# Side-chain swaps in a minibinder for putative replication protein P

A phenylalanine set in a loop marks this site on putative replication protein P, where loops and helices form a mixed hydrophobic and charged surface. The target sequence may represent only one domain of the protein.

Target: MKRAGSLIPQAMSTAPSQVQAPRELDDATVSVVNQLFSELQSIFPAWRQAWPTAEAIAKAKRTWIKAFMDAGLNSLEQIRYGIQQCRASGGDFAPSVGNFIKWCNPSPEHLGLPSLEKAYLEAARKAHPAFTGGWSHQAVYHAATMTGFYELTNLSEERSRKLFERNYEATVRMIVSGQPLRQIPKALPESVSIRTPEIGKAALNELRATLARSHQ

Starting design: SEERARARAELYEGIDELRRQARGMPDEEFDRSYGLLRIAVESYIANGSGSPAAEAERRELERQLREFLAR

The predicted pose of the binder on its target:
């Protein structure tokens, strides 16, 4: 079942449906929200305080659908992650829709990632081609490569920070959805001198051997 | 020196080969290969002279490394 307008619509600018009425709900969206509310009622023993009647539940579902659309929440994986956070919360009461959405889109710090500020400063400093050290986290490296090392080193701070912020937020969404990130390149340990010619020669030999095997 | 000329020739051969393969290379394999190339380039630069010609070569090699990331 793959109708346009799934539970969480993709970006508001999805082109194929733009000539029709604004977003429409479909059966898949209703089904997912029904399942979500069933899970919330199973997790939170005091859920009836929020939704004491069938009418209250129905109104809440419509409100949550609108809130998801307004927040751009468009992934079943984000919803599943939010449900996992509900199970771990330890509270007796169902969350507000705003709190649930926050759990679906965790801050970098809640995932154990560097803050946006720290990540940007790291990316801008390490975007130099001469840099051979390590990165604090794969997410920072991934967002830096998506932003572009040229952009990080040559655009104004205002422009490069804005572009990096967009890519870091996208990287966080990839982590929540379980998508793979680019791996950090091999780095020299701090105790190893790059000036030792044997280090460079060994790296080059390993590279060329790897490339020869792949080409076969 | 003769040893440095050989090192340079081998380095540029490695650069050319990775550039030829990078377009079709899976991201995981590319990232490993790029990491090895960075180490080889930086070691080569670190063992270079401070002459204007060496500085120009350093800038060119750094430019080529950046281009790989835009593949």

The starting design is a 71-residue helical minibinder whose position on the target cannot be modelled reliably. Structures and binding effects alike are computed, not measured. Each candidate is compared with the parent, the best design so far, and every swap is in the binder.

## 1. E28Q + A40Y

With E28Q + A40Y in helix 2, the binder may well bind the target about as before, according to the prediction. The swaps remove a negative charge and add an aromatic ring, but neither design settles into a credible binding mode. The starting design remains the parent.

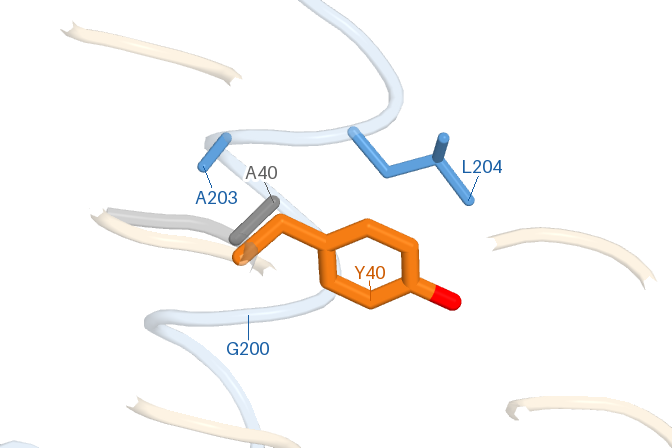
Close-up of A40Y with target Gly200, Ala203 and Leu204, showing the old side chain in gray, the new one in orange and target residues in blue. The close-ups each come from a single predicted structure, whose polar contacts are dashed; the text counts only contacts that most of the models share.

## 2. E29T + R38I

Predicted consequence of E29T + R38I: roughly preserved binding. Charged side chains on helix 2 give way to β-branched ones. Placement stays uncertain, so the tie says little about what either position needs. The parent is unchanged.

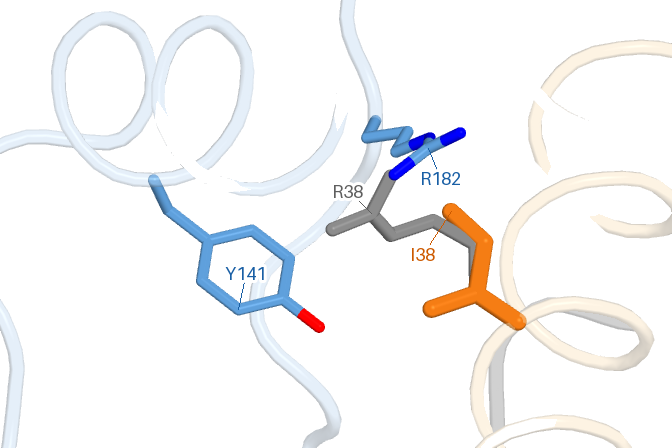
R38I with target Tyr141 and Arg182, the old binder overlaid on the new pose.

## 3. E10H

In silico, E10H should not appreciably alter affinity for the target. An imidazole replaces a carboxylate on helix 1, with no dependable contacts to compare. The swap is not kept.

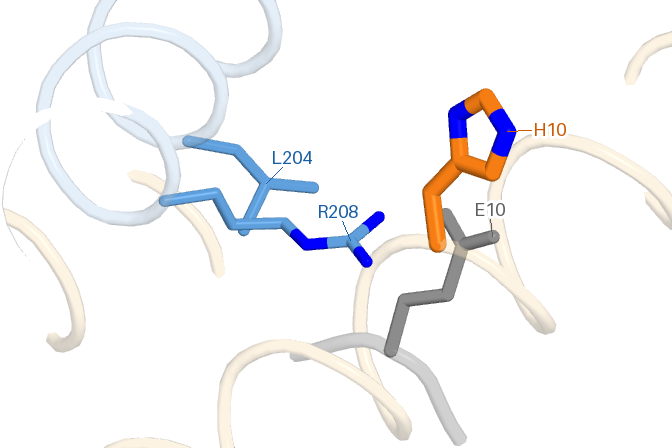
E10H with target Leu204 and Arg208.

## 4. E29F + L36F

With E29F + L36F, the binder is predicted to bind the target less avidly. Helix 2 gains bulky aromatic rings, but neither design docks convincingly, so contacts cannot explain the decline. Both swaps are dropped.

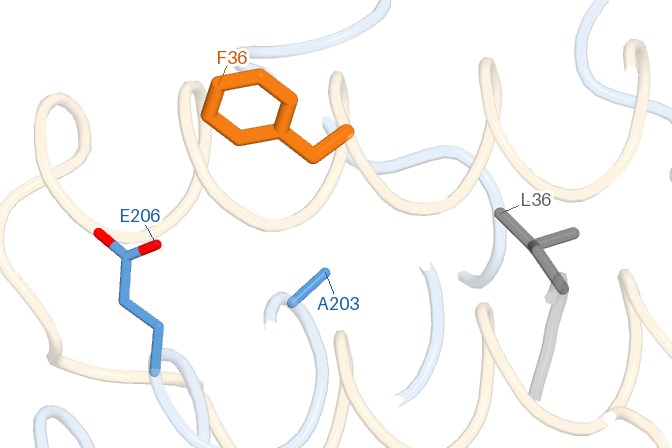
L36F with target Ala203 and Glu206, the old binder overlaid on the new pose.

## 5. S43N

Predicted consequence of S43N: greatly strengthened binding. A well-defined complex appears for the first time. Asn43, on helix 2, hydrogen-bonds to the backbone of target loop residues Ile194 and Thr196 and rests against Gly200 in the adjoining helix.

Asparagine reaches farther than serine, and its amide both donates and accepts hydrogen bonds. That combination probably lets it engage the loop's main chain and fix the binder in place. This candidate becomes the parent.

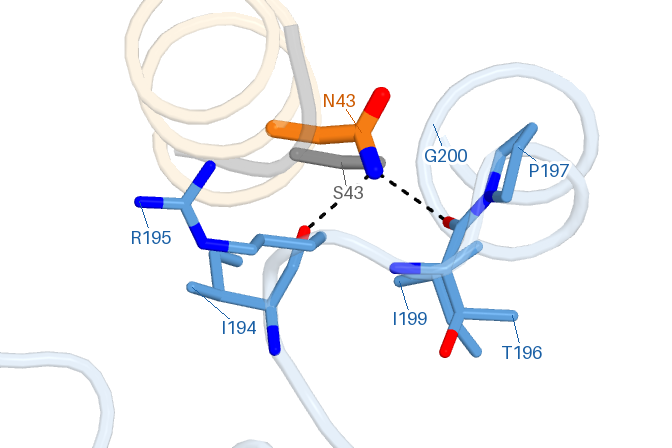
S43N with target Ile194, Arg195, Thr196 and Gly200.

## 6. D31H + E42D

In silico, D31H + E42D, both in helix 2, should sharply lower affinity for the target. In the parent, Asp31 forms a salt bridge with target Arg182 and a hydrogen bond to the Gln183 backbone, while Glu42 lies against target Ala130, Thr132 and Ile194.

The candidate loses its defined placement altogether. Histidine may be too bulky for the loop, or the shorter aspartate may sit poorly at position 42; the effects cannot be separated. The parent stands.

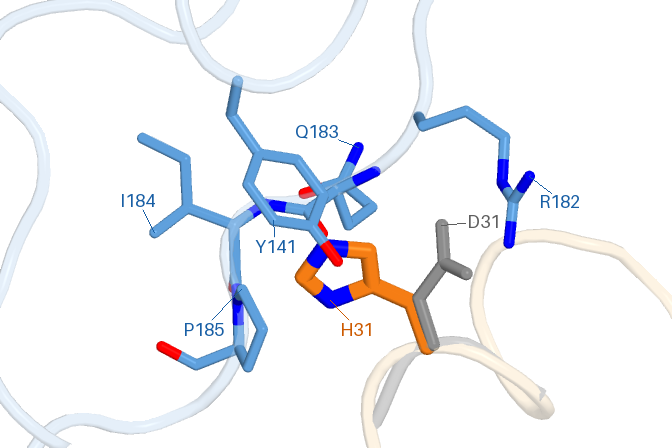
D31H with target Arg182, Gln183 and Pro185, the candidate overlaid on the parent's pose.

## 7. D31N + R66W

With D31N + R66W, the binder is expected to bind the target far less avidly. Asn31 still touches target Gln183 but forms neither the salt bridge nor the backbone hydrogen bond of Asp31. On helix 3, Trp66 keeps the contacts of Arg66 with target Pro129 and Tyr150 and adds Phe149.

The extra aromatic contact may fail to offset the lost polar bonds, or the indole may itself fit badly. Neither swap is retained.

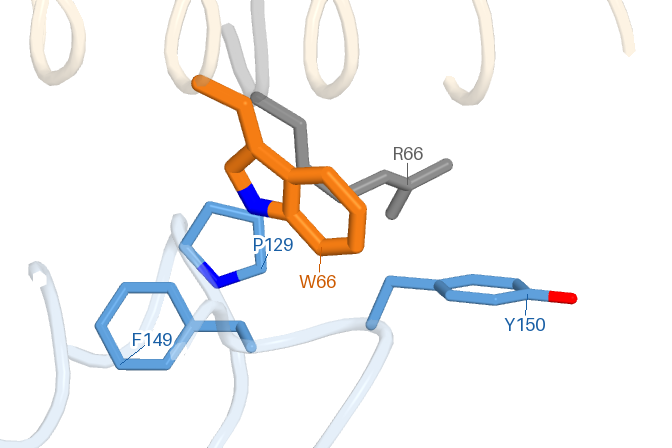
R66W with target Pro129, Phe149 and Tyr150.

## 8. Q21S + D31S

Predicted consequence of Q21S + D31S: strengthened binding. On helix 1, Gln21 contacts target Leu211 and His215 and hydrogen-bonds to the Leu211 backbone, whereas Ser21 only grazes them. Ser31 gives up the salt bridge to target Arg182 but keeps the hydrogen bond to the Gln183 backbone. Elsewhere, the backbone of binder Leu69 gains a hydrogen bond to Arg182.

The salt bridge thus appears dispensable. The Gln183 bond, which the His31 and Asn31 candidates lack, may matter more, although neither serine can be credited alone. Both enter the new parent.

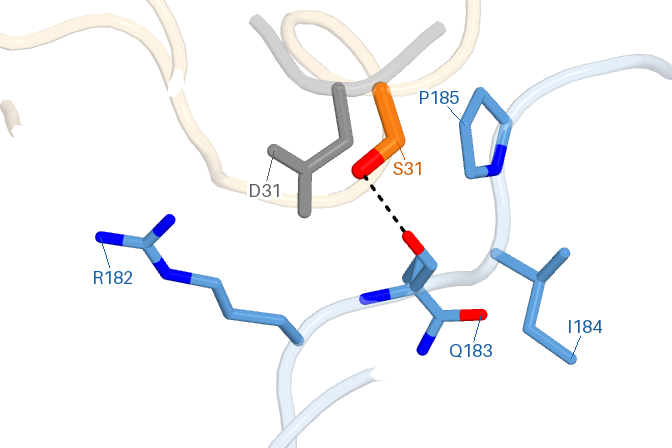
D31S with target Arg182, Gln183 and Pro185.

## 9. E62L

In silico, E62L should lower affinity for the target. Glu62, on helix 3, leans on target Pro129, and leucine keeps that contact while adding Ala130. The contacts do not account for the decline; possibly the position is exposed enough to favor a charged side chain. Glu62 stays.

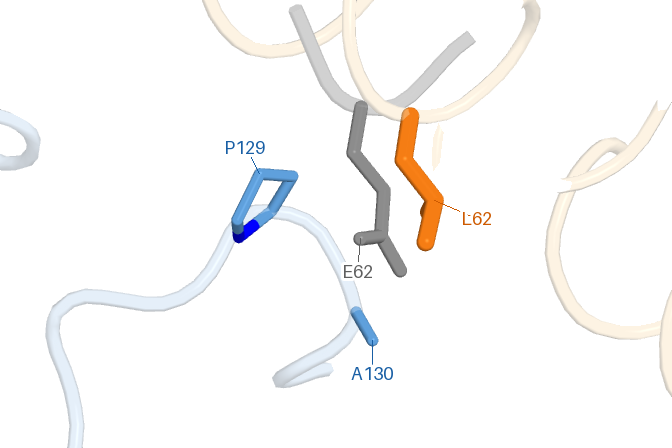
E62L with target Pro129 and Ala130.

## 10. R38W

With R38W, the modelled binder holds the target far less avidly. Arg38, on helix 2, bridges separate target loops, hydrogen-bonding to the backbones of Phe131 and Lys186 and lying against Thr132 and Pro185. With tryptophan, no reliable binding mode remains.

A rigid indole probably cannot reproduce the reach and multiple donors of arginine. The tolerance of isoleucine in candidate 2 is compatible with this, since that parent had no defined interface to lose. Arg38 is kept.

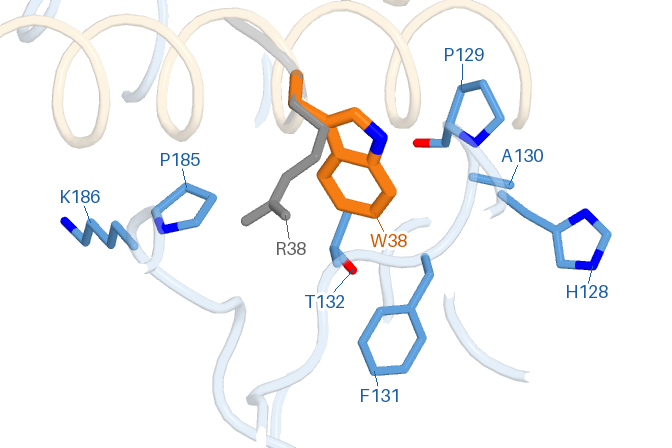
R38W with target Phe131, Thr132, Pro185 and Lys186, the candidate overlaid on the parent's pose.

## 11. D27N + E62L

Predicted consequence of D27N + E62L: greatly weakened binding. Asp27, on helix 2, has no persistent target contact in the parent, and Asn27 merely brushes target Leu181. Leu62 now touches target Ala130 instead of Pro129.

The drop exceeds that of E62L alone, suggesting that D27N adds a cost, though these small contact changes do not reveal why. The parent is unchanged.

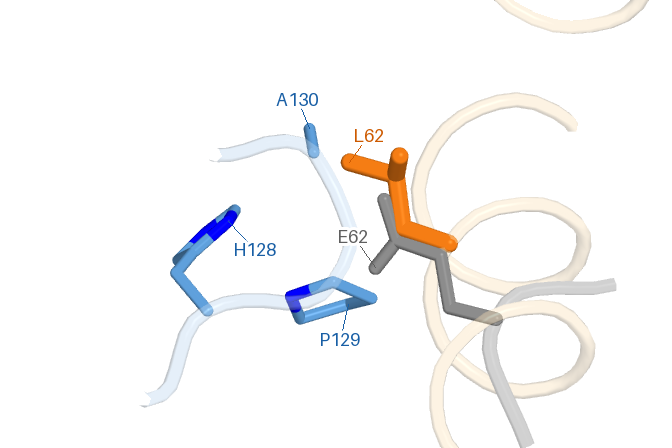
E62L with target His128, Pro129 and Ala130.

## 12. E42A + A70K

In silico, E42A + A70K should raise affinity for the target. Ala42 keeps the contact of Glu42 with target Ile194 but loses Ala130 and Thr132. Position 70, on helix 3, makes no lasting contact as either alanine or lysine, while neighboring Leu69 gains one with target Thr145.

Alanine may spare the interface a partly buried carboxylate, and it favors helix formation. An indirect contribution from Lys70 cannot be excluded. Both swaps pass into the new parent.

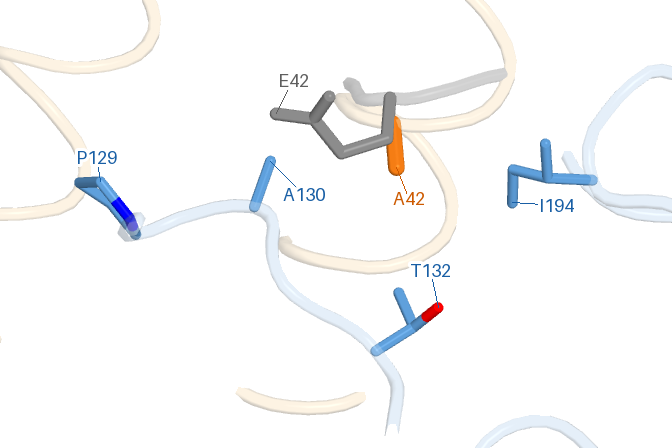
E42A with target Ala130, Thr132 and Ile194.

## 13. R38S

With R38S, the binder is predicted to bind the target much less avidly. Serine only skims target Pro129, losing the hydrogen bonds of Arg38 to the Phe131 and Lys186 backbones and its contacts with Ala130, Thr132 and Pro185. Binder Arg66 also loses contact with target Phe149 and Tyr150.

Since both a large and a small replacement are costly, the need is probably for arginine's combination of length and hydrogen-bond donors. The swap is discarded.

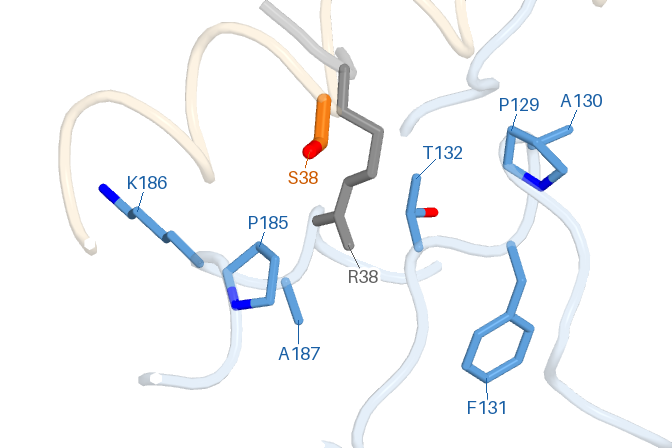
R38S with target Pro129, Phe131, Pro185 and Lys186.

## 14. E10I + N43K

Predicted consequence of E10I + N43K: severely weakened binding. In the parent, Glu10 sits at the fringe of target Leu204 and Arg208, while Asn43 bonds to the Ile194 and Thr196 backbones. The candidate no longer has a clear position on the target.

Lysine is longer, charged and unable to accept a side-chain hydrogen bond, making N43K the likelier cause, though it is not tested alone. The parent is retained.

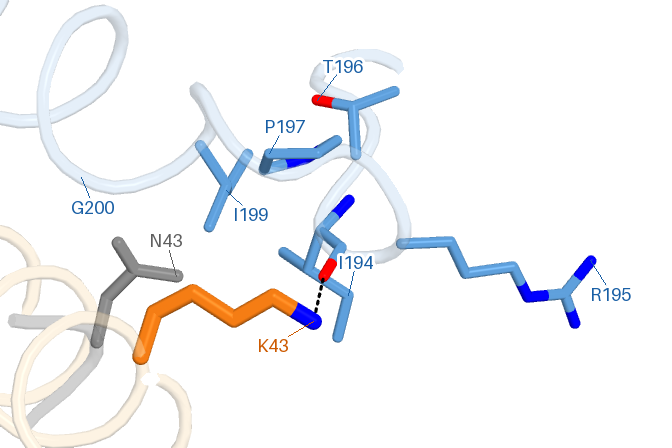
N43K with target Ile194, Thr196 and Gly200.

## 15. A42L + N43Q

In silico, A42L + N43Q should greatly lower affinity for the target. Leu42 touches target Ile194, as alanine does. Gln43 lies against target Ile194, Thr196, Pro197 and Gly200 but lacks the backbone hydrogen bonds of Asn43. Binder Ser31 also loses its hold on target Gln183, and Arg38 its contact with Pro185.

Glutamine's extra methylene may put the amide out of register, and the added bulk of either swap may displace helix 2. Neither is carried forward.

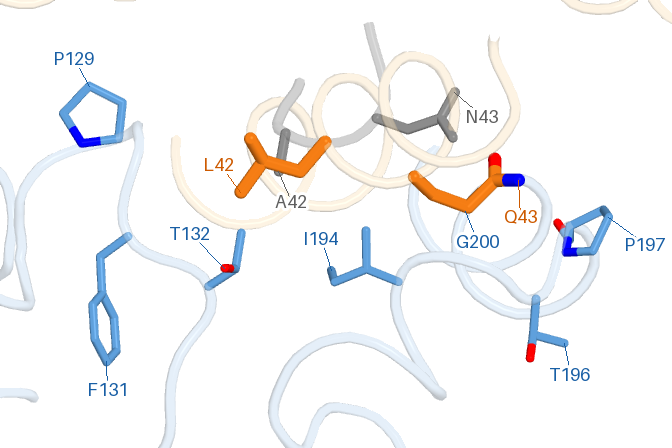
A42L + N43Q with target Ile194, Thr196, Pro197 and Gly200.

## 16. S21Y + I39L

With S21Y + I39L, the binder is expected to bind the target far less avidly. Tyr21 meets target His215, whereas Ser21 lightly touches Leu211. On helix 2, Leu39 keeps the contact of Ile39 with target Ala203 and adds Thr132 and Ile199. Binder Glu29 gains a hydrogen bond to His215, and Asn43 reaches Ile199.

However, binder Leu18, Tyr34 and Leu36 lose their contacts with target Leu211, Pro185 and Ala203, respectively. Either swap may shift the binder enough to trade away useful hydrophobic packing. The parent stands.

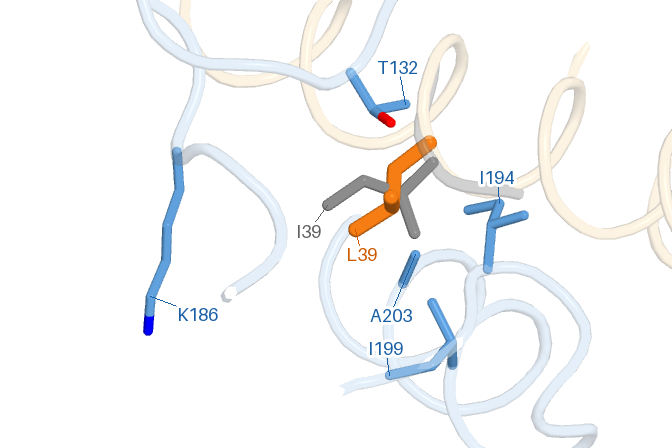
I39L with target Thr132, Ile199 and Ala203.

## Final design and what the target favors

The best design is candidate 12, carrying Q21S + D31S + E42A + S43N + A70K. It is predicted to bind far better than the starting design, with a confidently modelled interface.

Final design: SEERARARAELYEGIDELRRSARGMPDEEFSRSYGLLRIAVANYIANGSGSPAAEAERRELERQLREFLKR

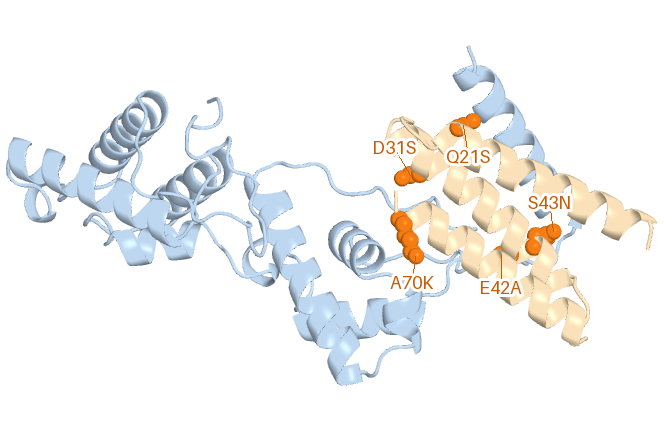
The whole final complex, with the target in pale blue, the binder in pale orange and side chains that differ from the start as orange spheres.

Above all, the predictions favor precisely sized polar side chains on helix 2 that hydrogen-bond to the target's loop backbone. The best supported are asparagine at 43, facing Ile194 and Thr196, and arginine at 38, spanning Phe131 and Lys186. Serine at 31 bonds to the Gln183 backbone, as does Asp27 in the final model. Small residues at 21 and 42 also accompany predicted gains, although only in paired swaps.

Hydrophobic contacts surround these anchors. Binder Leu11, Leu18, Leu36, Leu37, Ile39 and Ala40 cover the target helix from Ala203 to Leu211, where binder Arg32 adds a salt bridge to Glu206. On helix 3, Glu62, Leu65 and Arg66 meet target Pro129, with Arg66 also reaching Phe149 and Tyr150, and Leu69 reaching Thr145 and Phe149. Most of these positions are not tested individually.

The predictions argue against replacing Arg38, lengthening Asn43, putting leucine at 62 and, more tentatively, neutralizing Asp27. They also discourage adding bulk merely to gain contacts, since candidates that do so repeatedly fare worse than their parents.